Design review of a nanobody against a DUF3775 domain-containing protein

The surface that the nanobody covered on its target, a DUF3775 domain-containing protein, was built from helices and their connecting loops, with aromatic side chains set among largely acidic neighbours. All structures here were computed, and each verdict reflects a predicted interface score rather than a measured affinity.

Target sequence: MLDISTYKIAQIILMARELDRAEGELRGFLENLTEEEAVSLVAVMWIGRDTFGPDELEDAKQTAREEASSPTADYLLGTPHLSDHLENGLDALGLSASDDEDDLVRGG

Starting nanobody sequence: QVQLVETGGGLVQPGGSLRLSCTASGFTFKHFDMNWVRQAPGKGLEWLSGISGVNGDTSYADSVKGRFTISRDNAKNTLYLQMNSLQPDDTAVYFCARTSLYNTNDDRRDFDYWGQGTQVTVSS

Modelled complex:
């Protein structure tokens, strides 16, 4: 199961699209995630990148725990196309951040 | 614990062929991109070829393109390198290397585990 809300993933997606402006904000956001939130976020990204299938979410989470070799913020900020991978990962899991993204743009 | 073990090296005459194998254990092989890297005597490391865990896409250094073929068998946890038209300057220790899942960019050469290598010698 996913231990991070789609609302938080939507916030991350929006910040990742605006890295010239939002890098410090995104780094702070990622650094404040719990361990299980960070593991879930990496797993969603890997599913969106096709490293794992959507039926392998728990395997991806466990692999993220075992293979961690750098802080999650450093890893994700260095990942090209992060926002696309996260959106694709949510889609593959049968979830969506699109309404949350729209709300954040209009409300924020 | 992650292990990579290369086999298949040896002495071969110029123009000959060899097939290297790398048996992987201690991790879910299919999730990782895998690579072959070599080190000739007195030289640095030279990346030769990589193969994706996701879709099997392959890439090659210009120096081996057309002569070497990388492949993998995920059911056997094994990576292969078929080397044809070997020349004396292909003499090297050949290493199997795993691409880190946690590299800080899309750098295909961030390798976290290596085998001990197998010697290939091309000589008359």
């Amino acid at each position: 199961m996913l231990d991070i809300s789609t609302y938080k993933i939507a916030q991350i997606i929006l910040m990742a699209r605006e890295l010239d402006r939002a890098e410090g904000e995104l780094r702070g956001f990622l650094e404040n995630l719990t361990e299980e939130e960070a593991v879930s976020l990496v797993a969603v990204m890997w599913i969106g990148r096709d490293t794992f299938g959507p039926d392998e979410l728990e395997d991806a989470k466990q692999t993220a725990r075992e293979e961690a070799s750098s802080p999650t913020a450093d890893y994700l900020l260095g990942t090209p196309h992060l926002s696309d991978h996260l959106e694709n990962g949510l889609d593959a899991l049968g979830l969506s951040a699109s309404d949350d993204e729209d709300d954040l743009v209009r409300g924020g | 614990q992650v292990q990579l073990v290369e086999t298949g090296g040896g002495l071969v005459q110029p123009g000959g062929s060899l097939r290297l194998s790398c048996t992987a254990s201690g991790f879910t092989f299919k999730h990782f991109d895998m690579n072959w890297v070599r080190q000739a005597p007195g030289k640095g490391l030279e990346w030769l070829s990589g193969i994706s865990g996701v879709n099997g896409d392959t890439s090659y250094a210009d120096s081996v393109k057309g002569r070497f073929t990388i492949s993998r068998d995920n059911a056997k946890n094994t990576l292969y390198l078929q080397m044809n038209s070997l020349q004396p300057d292909d003499t090297a220790v050949y290493f199997c290397a795993r691409t880190s899942l946690y590299n800080t960019n899309d750098d295909r050469r961030d390798f976290d585990y290596w085998g001990q290598g197998t010697q290939v010698t091309v000589s008359s």

Residues are numbered sequentially along each chain, not by antibody convention. In the starting binder's CDR1, Lys30 formed a salt bridge with target Glu56, His31 lay against target Phe52 and hydrogen-bonded to the backbone of target Thr51, and Phe32 rested on target Glu67. Val54 in CDR2 touched target Asp50. In CDR3, Arg98 formed a salt bridge with target Glu67, close to the binder's acidic Asp112, while Leu101 and Tyr102 met target Trp46 and Tyr75. Each trial applied substitutions to the best binder so far, called the baseline.

Trial 1 combined p.Val54Thr and p.Asn105Asp. The valine had rested against target Asp50, and the CDR3 asparagine had only grazed target Gly78. Predicted binding was essentially unchanged, and the starting design remained the baseline. Thr54 kept the contact with target Asp50, while Asp105 had no steady partner. Threonine resembles valine in shape, which probably let it fill the same space.

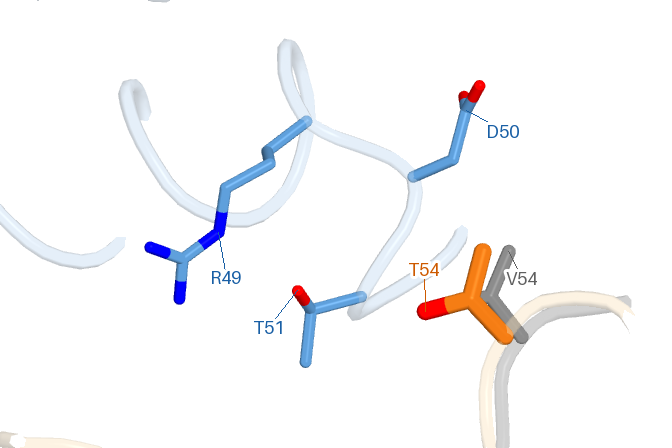
The p.Val54Thr substitution beside target Arg49, Asp50 and Thr51, with the old side chain in gray, the new one in orange and target residues in blue. These views use one predicted model apiece and draw its polar contacts as dashes; a bond that most other predictions lack is treated as absent in the text.

Trial 2 changed the same residues, next to target Asp50 and Gly78, through p.Val54Ile and p.Asn105Asp. The pair was predicted to be neutral and was not kept. Ile54 still lay on target Asp50, and Asp105 brushed target Pro80. The extra carbon at position 54 apparently found nothing more to cover.

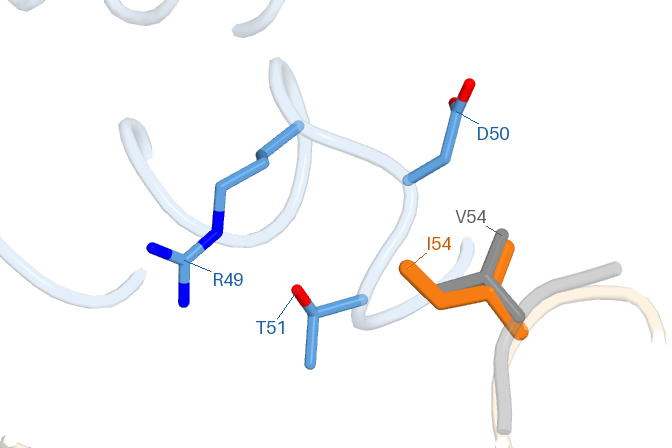
The p.Val54Ile substitution with target Arg49, Asp50 and Thr51.

Trial 3 made p.Asp106Met at a CDR3 position with no lasting target contact. It was predicted to be harmless but brought no gain, so the baseline stood. Methionine did not engage the target either, which may explain why removing the charge mattered so little.

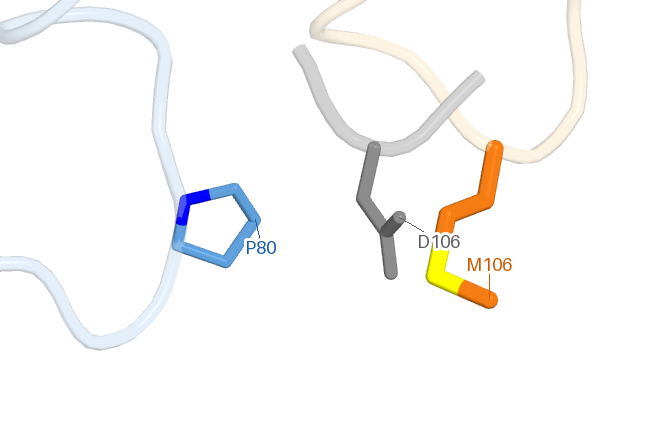
The p.Asp106Met substitution, shown with target Pro80.

Trial 4 introduced p.Leu101Phe, p.Tyr102Asn and p.Asn103Val in CDR3. The leucine had touched target Trp46 and hydrogen-bonded through its backbone to target Tyr75. The tyrosine had sat among target Trp46, Glu67, Ala68 and Tyr75, the last of which the asparagine grazed. The calculation strongly disfavored the set. The binder could no longer be placed reliably, so no new contacts could be read. Loss of the tyrosine ring was a plausible cause, though it was not isolated.

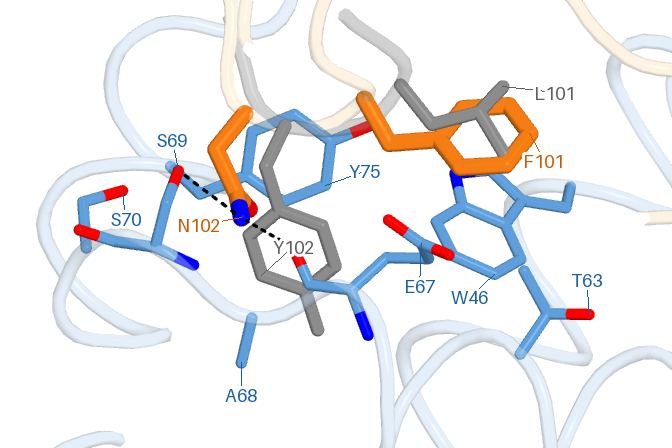
The p.Tyr102Asn and p.Leu101Phe substitutions among target residues including Trp46, Glu67 and Tyr75.

Trial 5 tested p.Arg98Lys alone, where the arginine had formed the salt bridge with target Glu67. Predicted binding was greatly reduced, and no dependable model of the complex emerged. Positive charge alone was evidently insufficient. Arginine reaches farther than lysine and offers a flat group suited to pairing with a carboxylate, and either feature may have mattered.

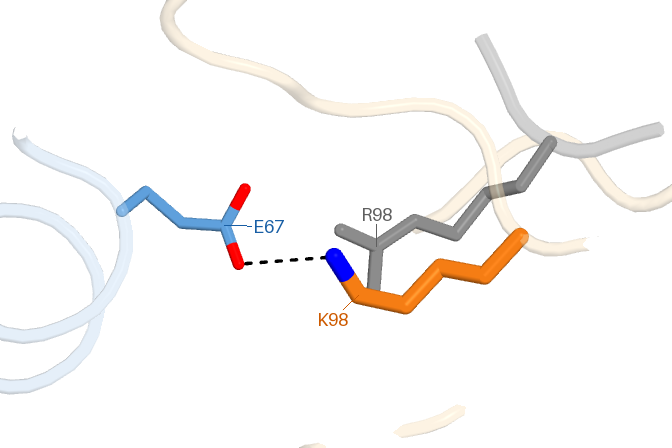
The p.Arg98Lys substitution with target Glu67.

Trial 6 brought together p.Ser100Gly, p.Asn103Leu and p.Asn105Tyr, at CDR3 residues that had lightly touched target Ser69, Tyr75 and Gly78, respectively. This design was inferior by the score. Gly100 had no stable contact, Leu103 only skimmed target Tyr75, and Tyr105 settled against target Pro80. These contacts did not explain the decline, although glycine may have loosened the loop.

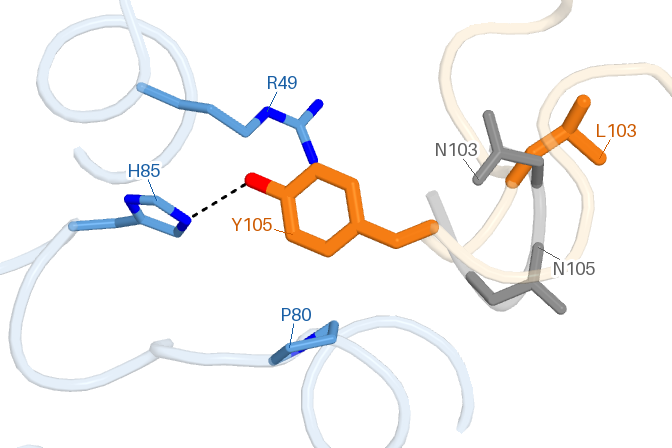
The p.Asn105Tyr and p.Asn103Leu substitutions with target Arg49, Pro80 and His85, the old binder overlaid on the new pose.

Trial 7 paired p.Phe32Leu with p.Tyr102Trp. Both old rings had touched target Glu67, and the tyrosine had also met target Trp46, Ala68 and Tyr75. The pair was predicted to be harmful. Leu32 lost steady contact, whereas Trp102 kept the tyrosine's partners, reached target Val42, Ser69 and Ser70, and hydrogen-bonded to target Ser70. The cost could have come from the missing CDR1 ring or from accommodating the larger indole; broader contact at one position did not ensure a better design.

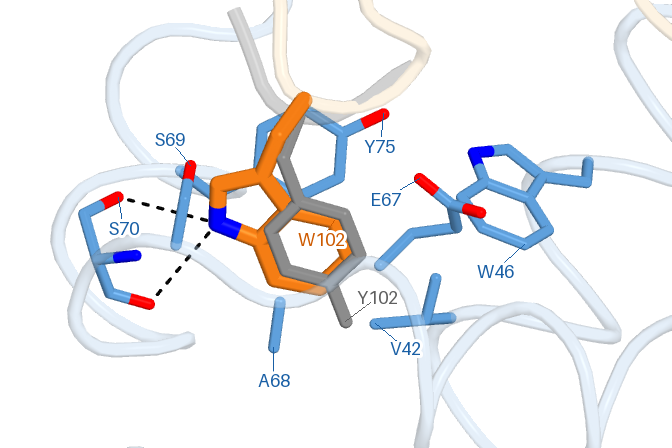
The p.Tyr102Trp substitution among target residues including Val42, Trp46, Ser70 and Tyr75.

Trial 8 made p.Tyr102Leu and p.Asp112Val, replacing the ring beside target Trp46 and Tyr75 and the negative charge near target Glu67. The combination was predicted to be highly deleterious, and the binder's position became uncertain. Any relief of charge repulsion was presumably outweighed by losing the ring, or by a structural role of the aspartate.

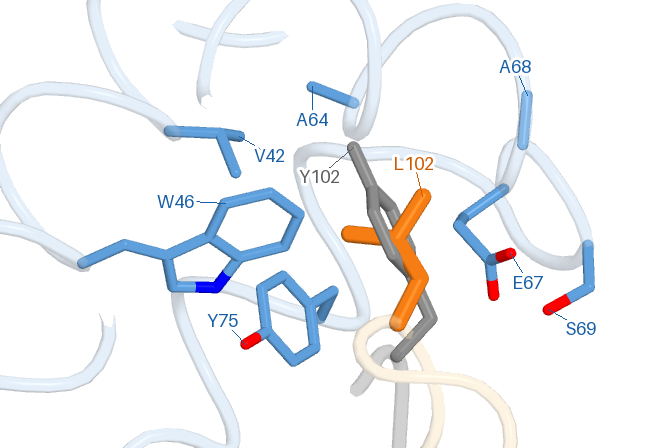
The p.Tyr102Leu substitution with target Trp46, Glu67, Tyr75 and their neighbours.

Trial 9 comprised p.Arg98Tyr, p.Tyr102Pro and p.Asp106Asn. The arginine had paired with target Glu67, the tyrosine had lain against target Trp46 and Tyr75, and the aspartate had no regular partner. By the score, the result was far inferior. No trustworthy arrangement was found, plausibly because the salt bridge and the ring at 102 disappeared together while proline constrained the backbone.

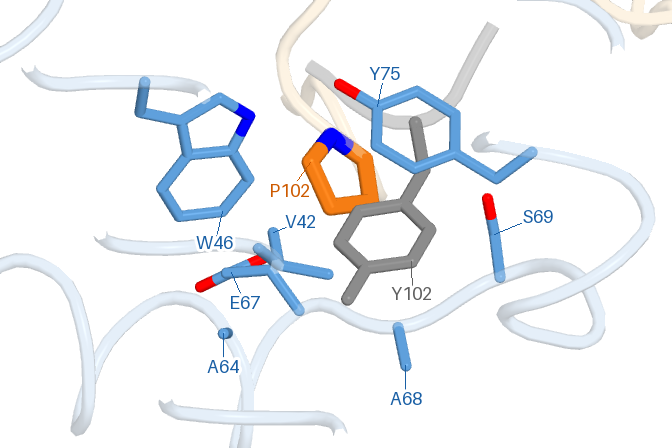
The p.Tyr102Pro substitution with target residues including Trp46, Ala68 and Tyr75.

Trial 10 applied only p.Tyr102Ile, at the residue lodged among target Trp46, Glu67, Ala68 and Tyr75. Predicted binding was sharply reduced, and the complex could not be modelled with confidence. This single substitution showed that a hydrophobic side chain was not enough. A short, branched group probably could not reproduce the broad face that tyrosine presented to the target's rings.

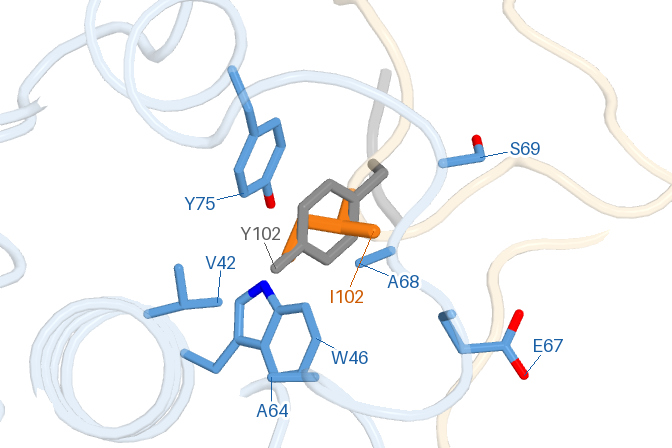
The p.Tyr102Ile substitution amid target residues including Trp46, Glu67, Ala68 and Tyr75.

Trial 11 joined p.Arg98Tyr, p.Leu101Val and p.Tyr102Leu, altering the salt-bridge partner of target Glu67 and the residues lying on target Trp46. The set was heavily disfavored by the calculation and gave no reliable binding geometry. That agreed with the single substitutions at 98 and 102, and left the valine's own effect unknown.

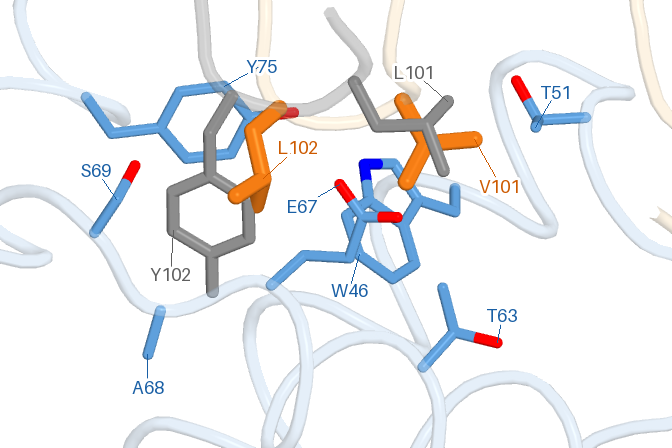
The p.Tyr102Leu and p.Leu101Val substitutions with target residues including Trp46, Thr63, Glu67 and Tyr75.

Trial 12 combined p.Leu101Ile and p.Asn103Tyr. The leucine had contacted target Trp46 and made a backbone hydrogen bond to target Tyr75, which the asparagine scarcely reached. Predicted binding was improved, and this design became the baseline. Ile101 nestled among target Trp46, Thr51, Phe52, Thr63 and Glu67, and its backbone now bonded to target Arg49. Tyr103 lay against that arginine and hydrogen-bonded to it through both backbone and side chain. Binder Tyr102 also gained contact with target Ala64 and a hydrogen bond to its backbone. The loop seemed to have seated more fully, though neither substitution could be credited alone.

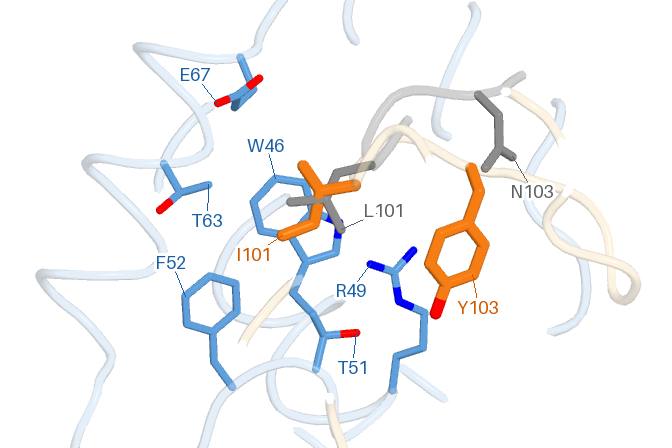
The p.Leu101Ile and p.Asn103Tyr substitutions with target Trp46, Arg49, Thr51, Phe52, Thr63 and Glu67.

Trial 13 made p.Tyr103Trp, where the tyrosine had both leaned on and bonded to target Arg49. The substitution was predicted to be deleterious and was dropped. Tryptophan preserved the packing and the backbone bond but lost the side-chain hydrogen bond, while binder Asn105 gained contact with target Pro80. The tyrosine hydroxyl therefore appeared useful, although the larger ring may also have fitted less well.

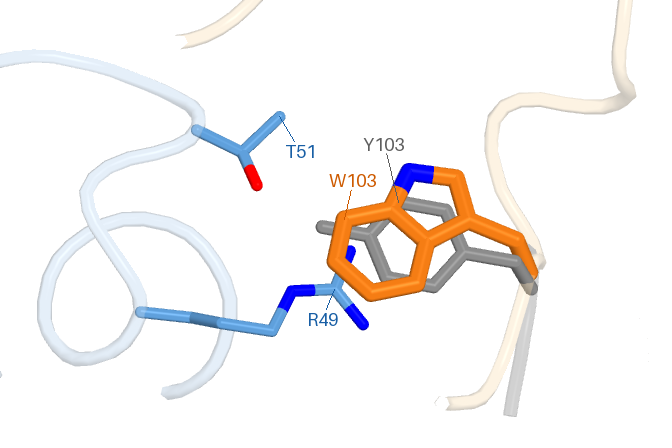
The p.Tyr103Trp substitution beside target Arg49 and Thr51.

Trial 14 introduced p.Val54Thr, p.Thr104Gln and p.Asp106Pro. The valine had touched target Asp50, the CDR3 threonine had rested on target Tyr75, Gly78 and Thr79, and the aspartate had no steady contact. The calculation favored the set, and all three entered the baseline. Thr54 added a hydrogen bond to the backbone of target Asp50. Gln104 bonded to the backbone of target Asp74 and Tyr75 while staying against target Tyr75 and Gly78, and Pro106 remained unengaged. The new polar contacts were a likely source of the gain, perhaps helped by proline stiffening the loop. The contributions were not separated, and Thr54 had been part of a neutral pair in trial 1.

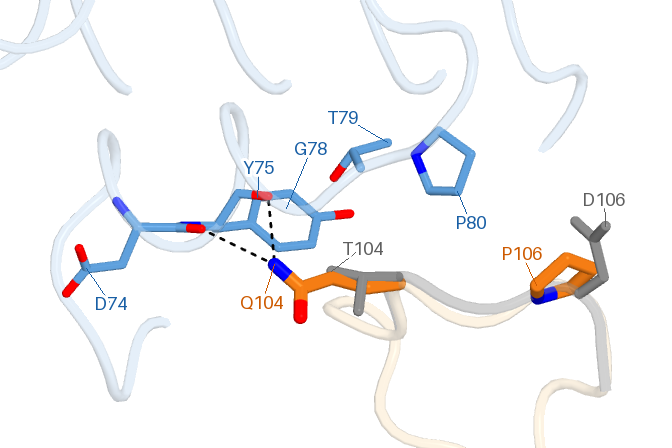
The p.Thr104Gln and p.Asp106Pro substitutions with target Asp74, Tyr75, Gly78, Thr79 and Pro80.

Trial 15 applied p.Phe32Tyr, p.Tyr103Gly and p.Gln104Thr. In the baseline, Phe32 touched target Glu67, Tyr103 held target Arg49 and also made a backbone bond to target Tyr75, and Gln104 bonded to the backbone of target Asp74 and Tyr75. Together the substitutions were predicted to be very harmful. Tyr32 merely brushed target Thr63 and Glu67, Gly103 had no stable partner, and Thr104 retained only packing against target Tyr75. Binder Tyr102 lost its contacts with target Val42 and Ala64, suggesting that the loop had shifted. New hydrogen bonds from His31 to target Glu56 and from the Ile101 backbone to target Tyr75 did not compensate.

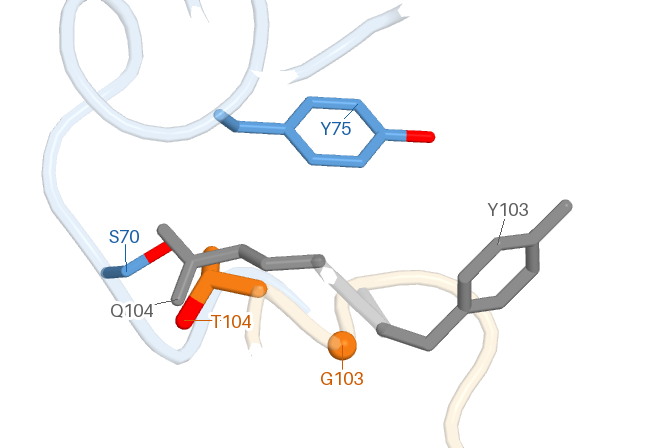
The p.Gln104Thr and p.Tyr103Gly substitutions with target Ser70 and Tyr75, the old binder overlaid on the new pose.

Trial 16 restored two starting residues through p.Ile101Leu and p.Gln104Thr. The isoleucine had contacted target Trp46, Thr51, Phe52, Thr63 and Glu67, and the glutamine had bonded to target Asp74 and Tyr75. Predicted binding was much reduced. Leu101 no longer reached target Thr51 or Glu67, though its backbone gained a bond to target Tyr75. Thr104 touched target Tyr75, Gly78 and Thr79 without the glutamine's hydrogen bonds. Elsewhere, Phe32 lost its packing against target Glu67, Tyr102 its packing against target Ala64, and Tyr103 its backbone bond to target Arg49. One or both replaced residues probably helped position the others.

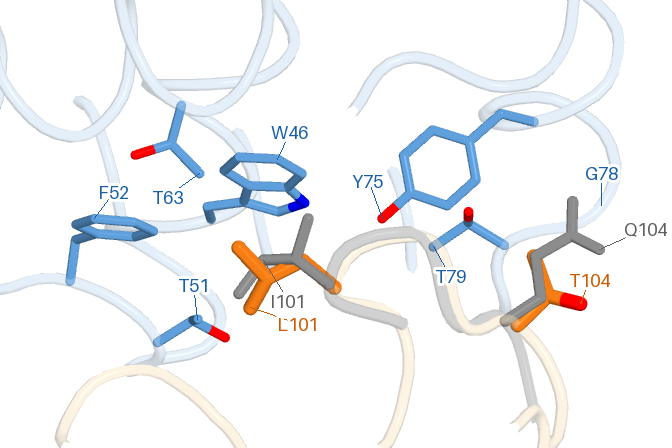
The p.Ile101Leu and p.Gln104Thr substitutions with target residues including Trp46, Phe52, Tyr75 and Thr79.

Trial 17 combined p.Ile101Leu, p.Tyr103Ser and p.Gln104Thr, at residues whose partners had included target Trp46, Arg49 and Asp74, respectively. The design was far inferior to the baseline by the score. Leu101 returned to its starting contacts with target Trp46 and Tyr75, Ser103 hardly met target Tyr75, and Thr104 lay on target Tyr75 and Gly78. Binder Tyr102 again parted from target Val42 and Ala64, suggesting that its fit depended on the residues around it.

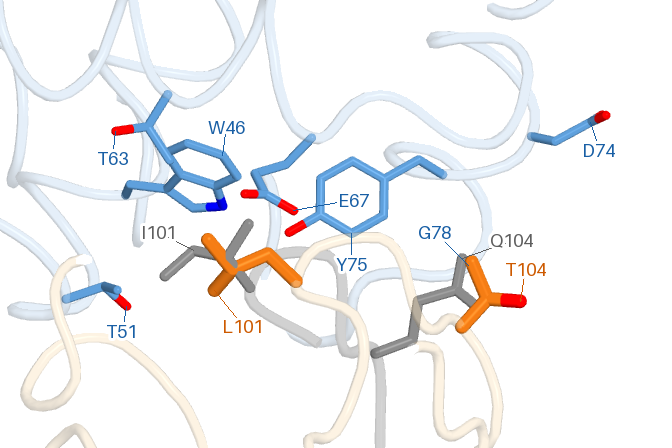
The p.Ile101Leu and p.Gln104Thr substitutions with target residues including Trp46, Asp74, Tyr75 and Gly78.

Trial 18 paired p.Ile101Val with p.Tyr102Asp. Both old residues had contacted target Trp46 and Glu67, and the tyrosine had also met target Val42, Ala64, Ala68 and Tyr75. The calculation strongly disfavored the pair and produced no credible placement. Aspartate removed the ring and would have put a negative charge near target Glu67, a likely mismatch, while the effect of shortening residue 101 remained unresolved.

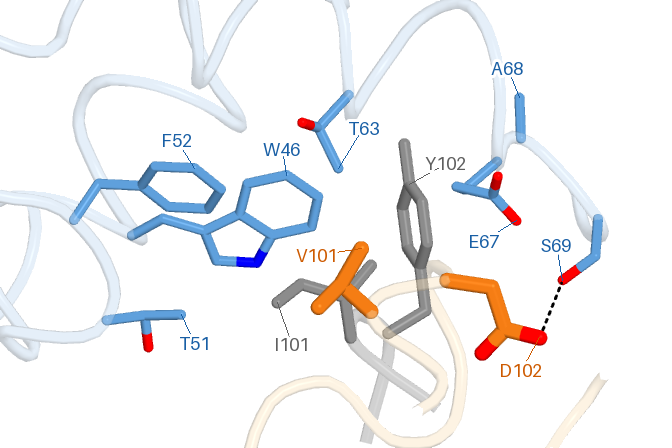
The p.Ile101Val and p.Tyr102Asp substitutions with target residues including Trp46, Phe52, Glu67 and Ala68.

Trial 19 made p.Asn55His in CDR2, where the asparagine had no persistent target contact. The substitution was predicted to be beneficial and was carried forward. His55 lay against target Asp50 and hydrogen-bonded to it. As the only change, it could be credited with the gain, probably because the imidazole offered both a hydrogen-bond donor and a packing surface within reach of the carboxylate.

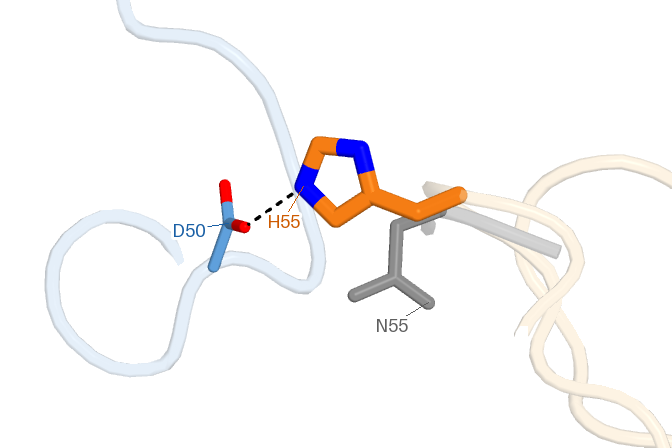
The p.Asn55His substitution with target Asp50.

The best design overall came from trial 19: QVQLVETGGGLVQPGGSLRLSCTASGFTFKHFDMNWVRQAPGKGLEWLSGISGTHGDTSYADSVKGRFTISRDNAKNTLYLQMNSLQPDDTAVYFCARTSIYYQNPDRRDFDYWGQGTQVTVSS

It carried p.Val54Thr, p.Asn55His, p.Leu101Ile, p.Asn103Tyr, p.Thr104Gln and p.Asp106Pro. It was far superior to the starting nanobody by the score, and its interface was predicted with confidence.

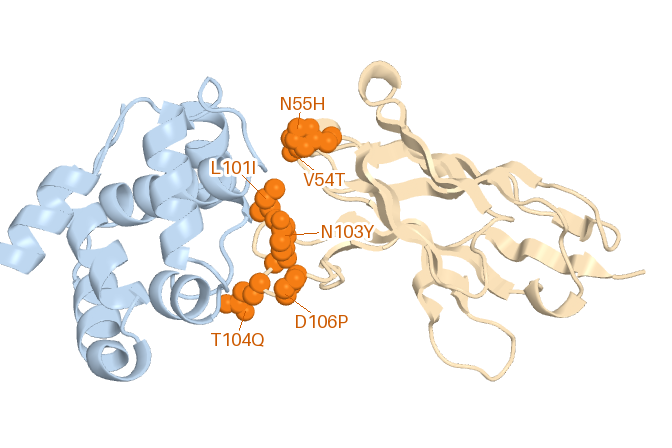
The whole final complex, with the target in pale blue, the binder in pale orange and side chains that differ from the start as orange spheres.

Against this target, the predictions favored an interface centred on CDR3. They called for arginine at binder position 98, paired with target Glu67, and tyrosine at 102, against target Trp46 and Tyr75. At 103 they preferred tyrosine, which could both cover and hydrogen-bond to target Arg49, over tryptophan. Single substitutions supported each of these choices. Isoleucine at 101, among target Trp46, Phe52 and Thr63, and glutamine at 104, reaching the backbone of target Asp74 and Tyr75, were supported only in combinations, as was proline at 106, which had no steady target contact.

In CDR2, the predictions favored hydrogen-bond donors facing target Asp50: histidine at 55 and, less certainly, threonine at 54, which in the final model bonded to the backbone of target Asp50 and Thr51. CDR1 retained Lys30, His31 and Phe32 against target Glu56, Phe52 and Glu67, respectively, though the first two were never varied and the third never alone. The calculations argued most strongly against replacing binder Arg98, even with lysine, placing a nonaromatic residue at 102, or reverting 101 and 104 together.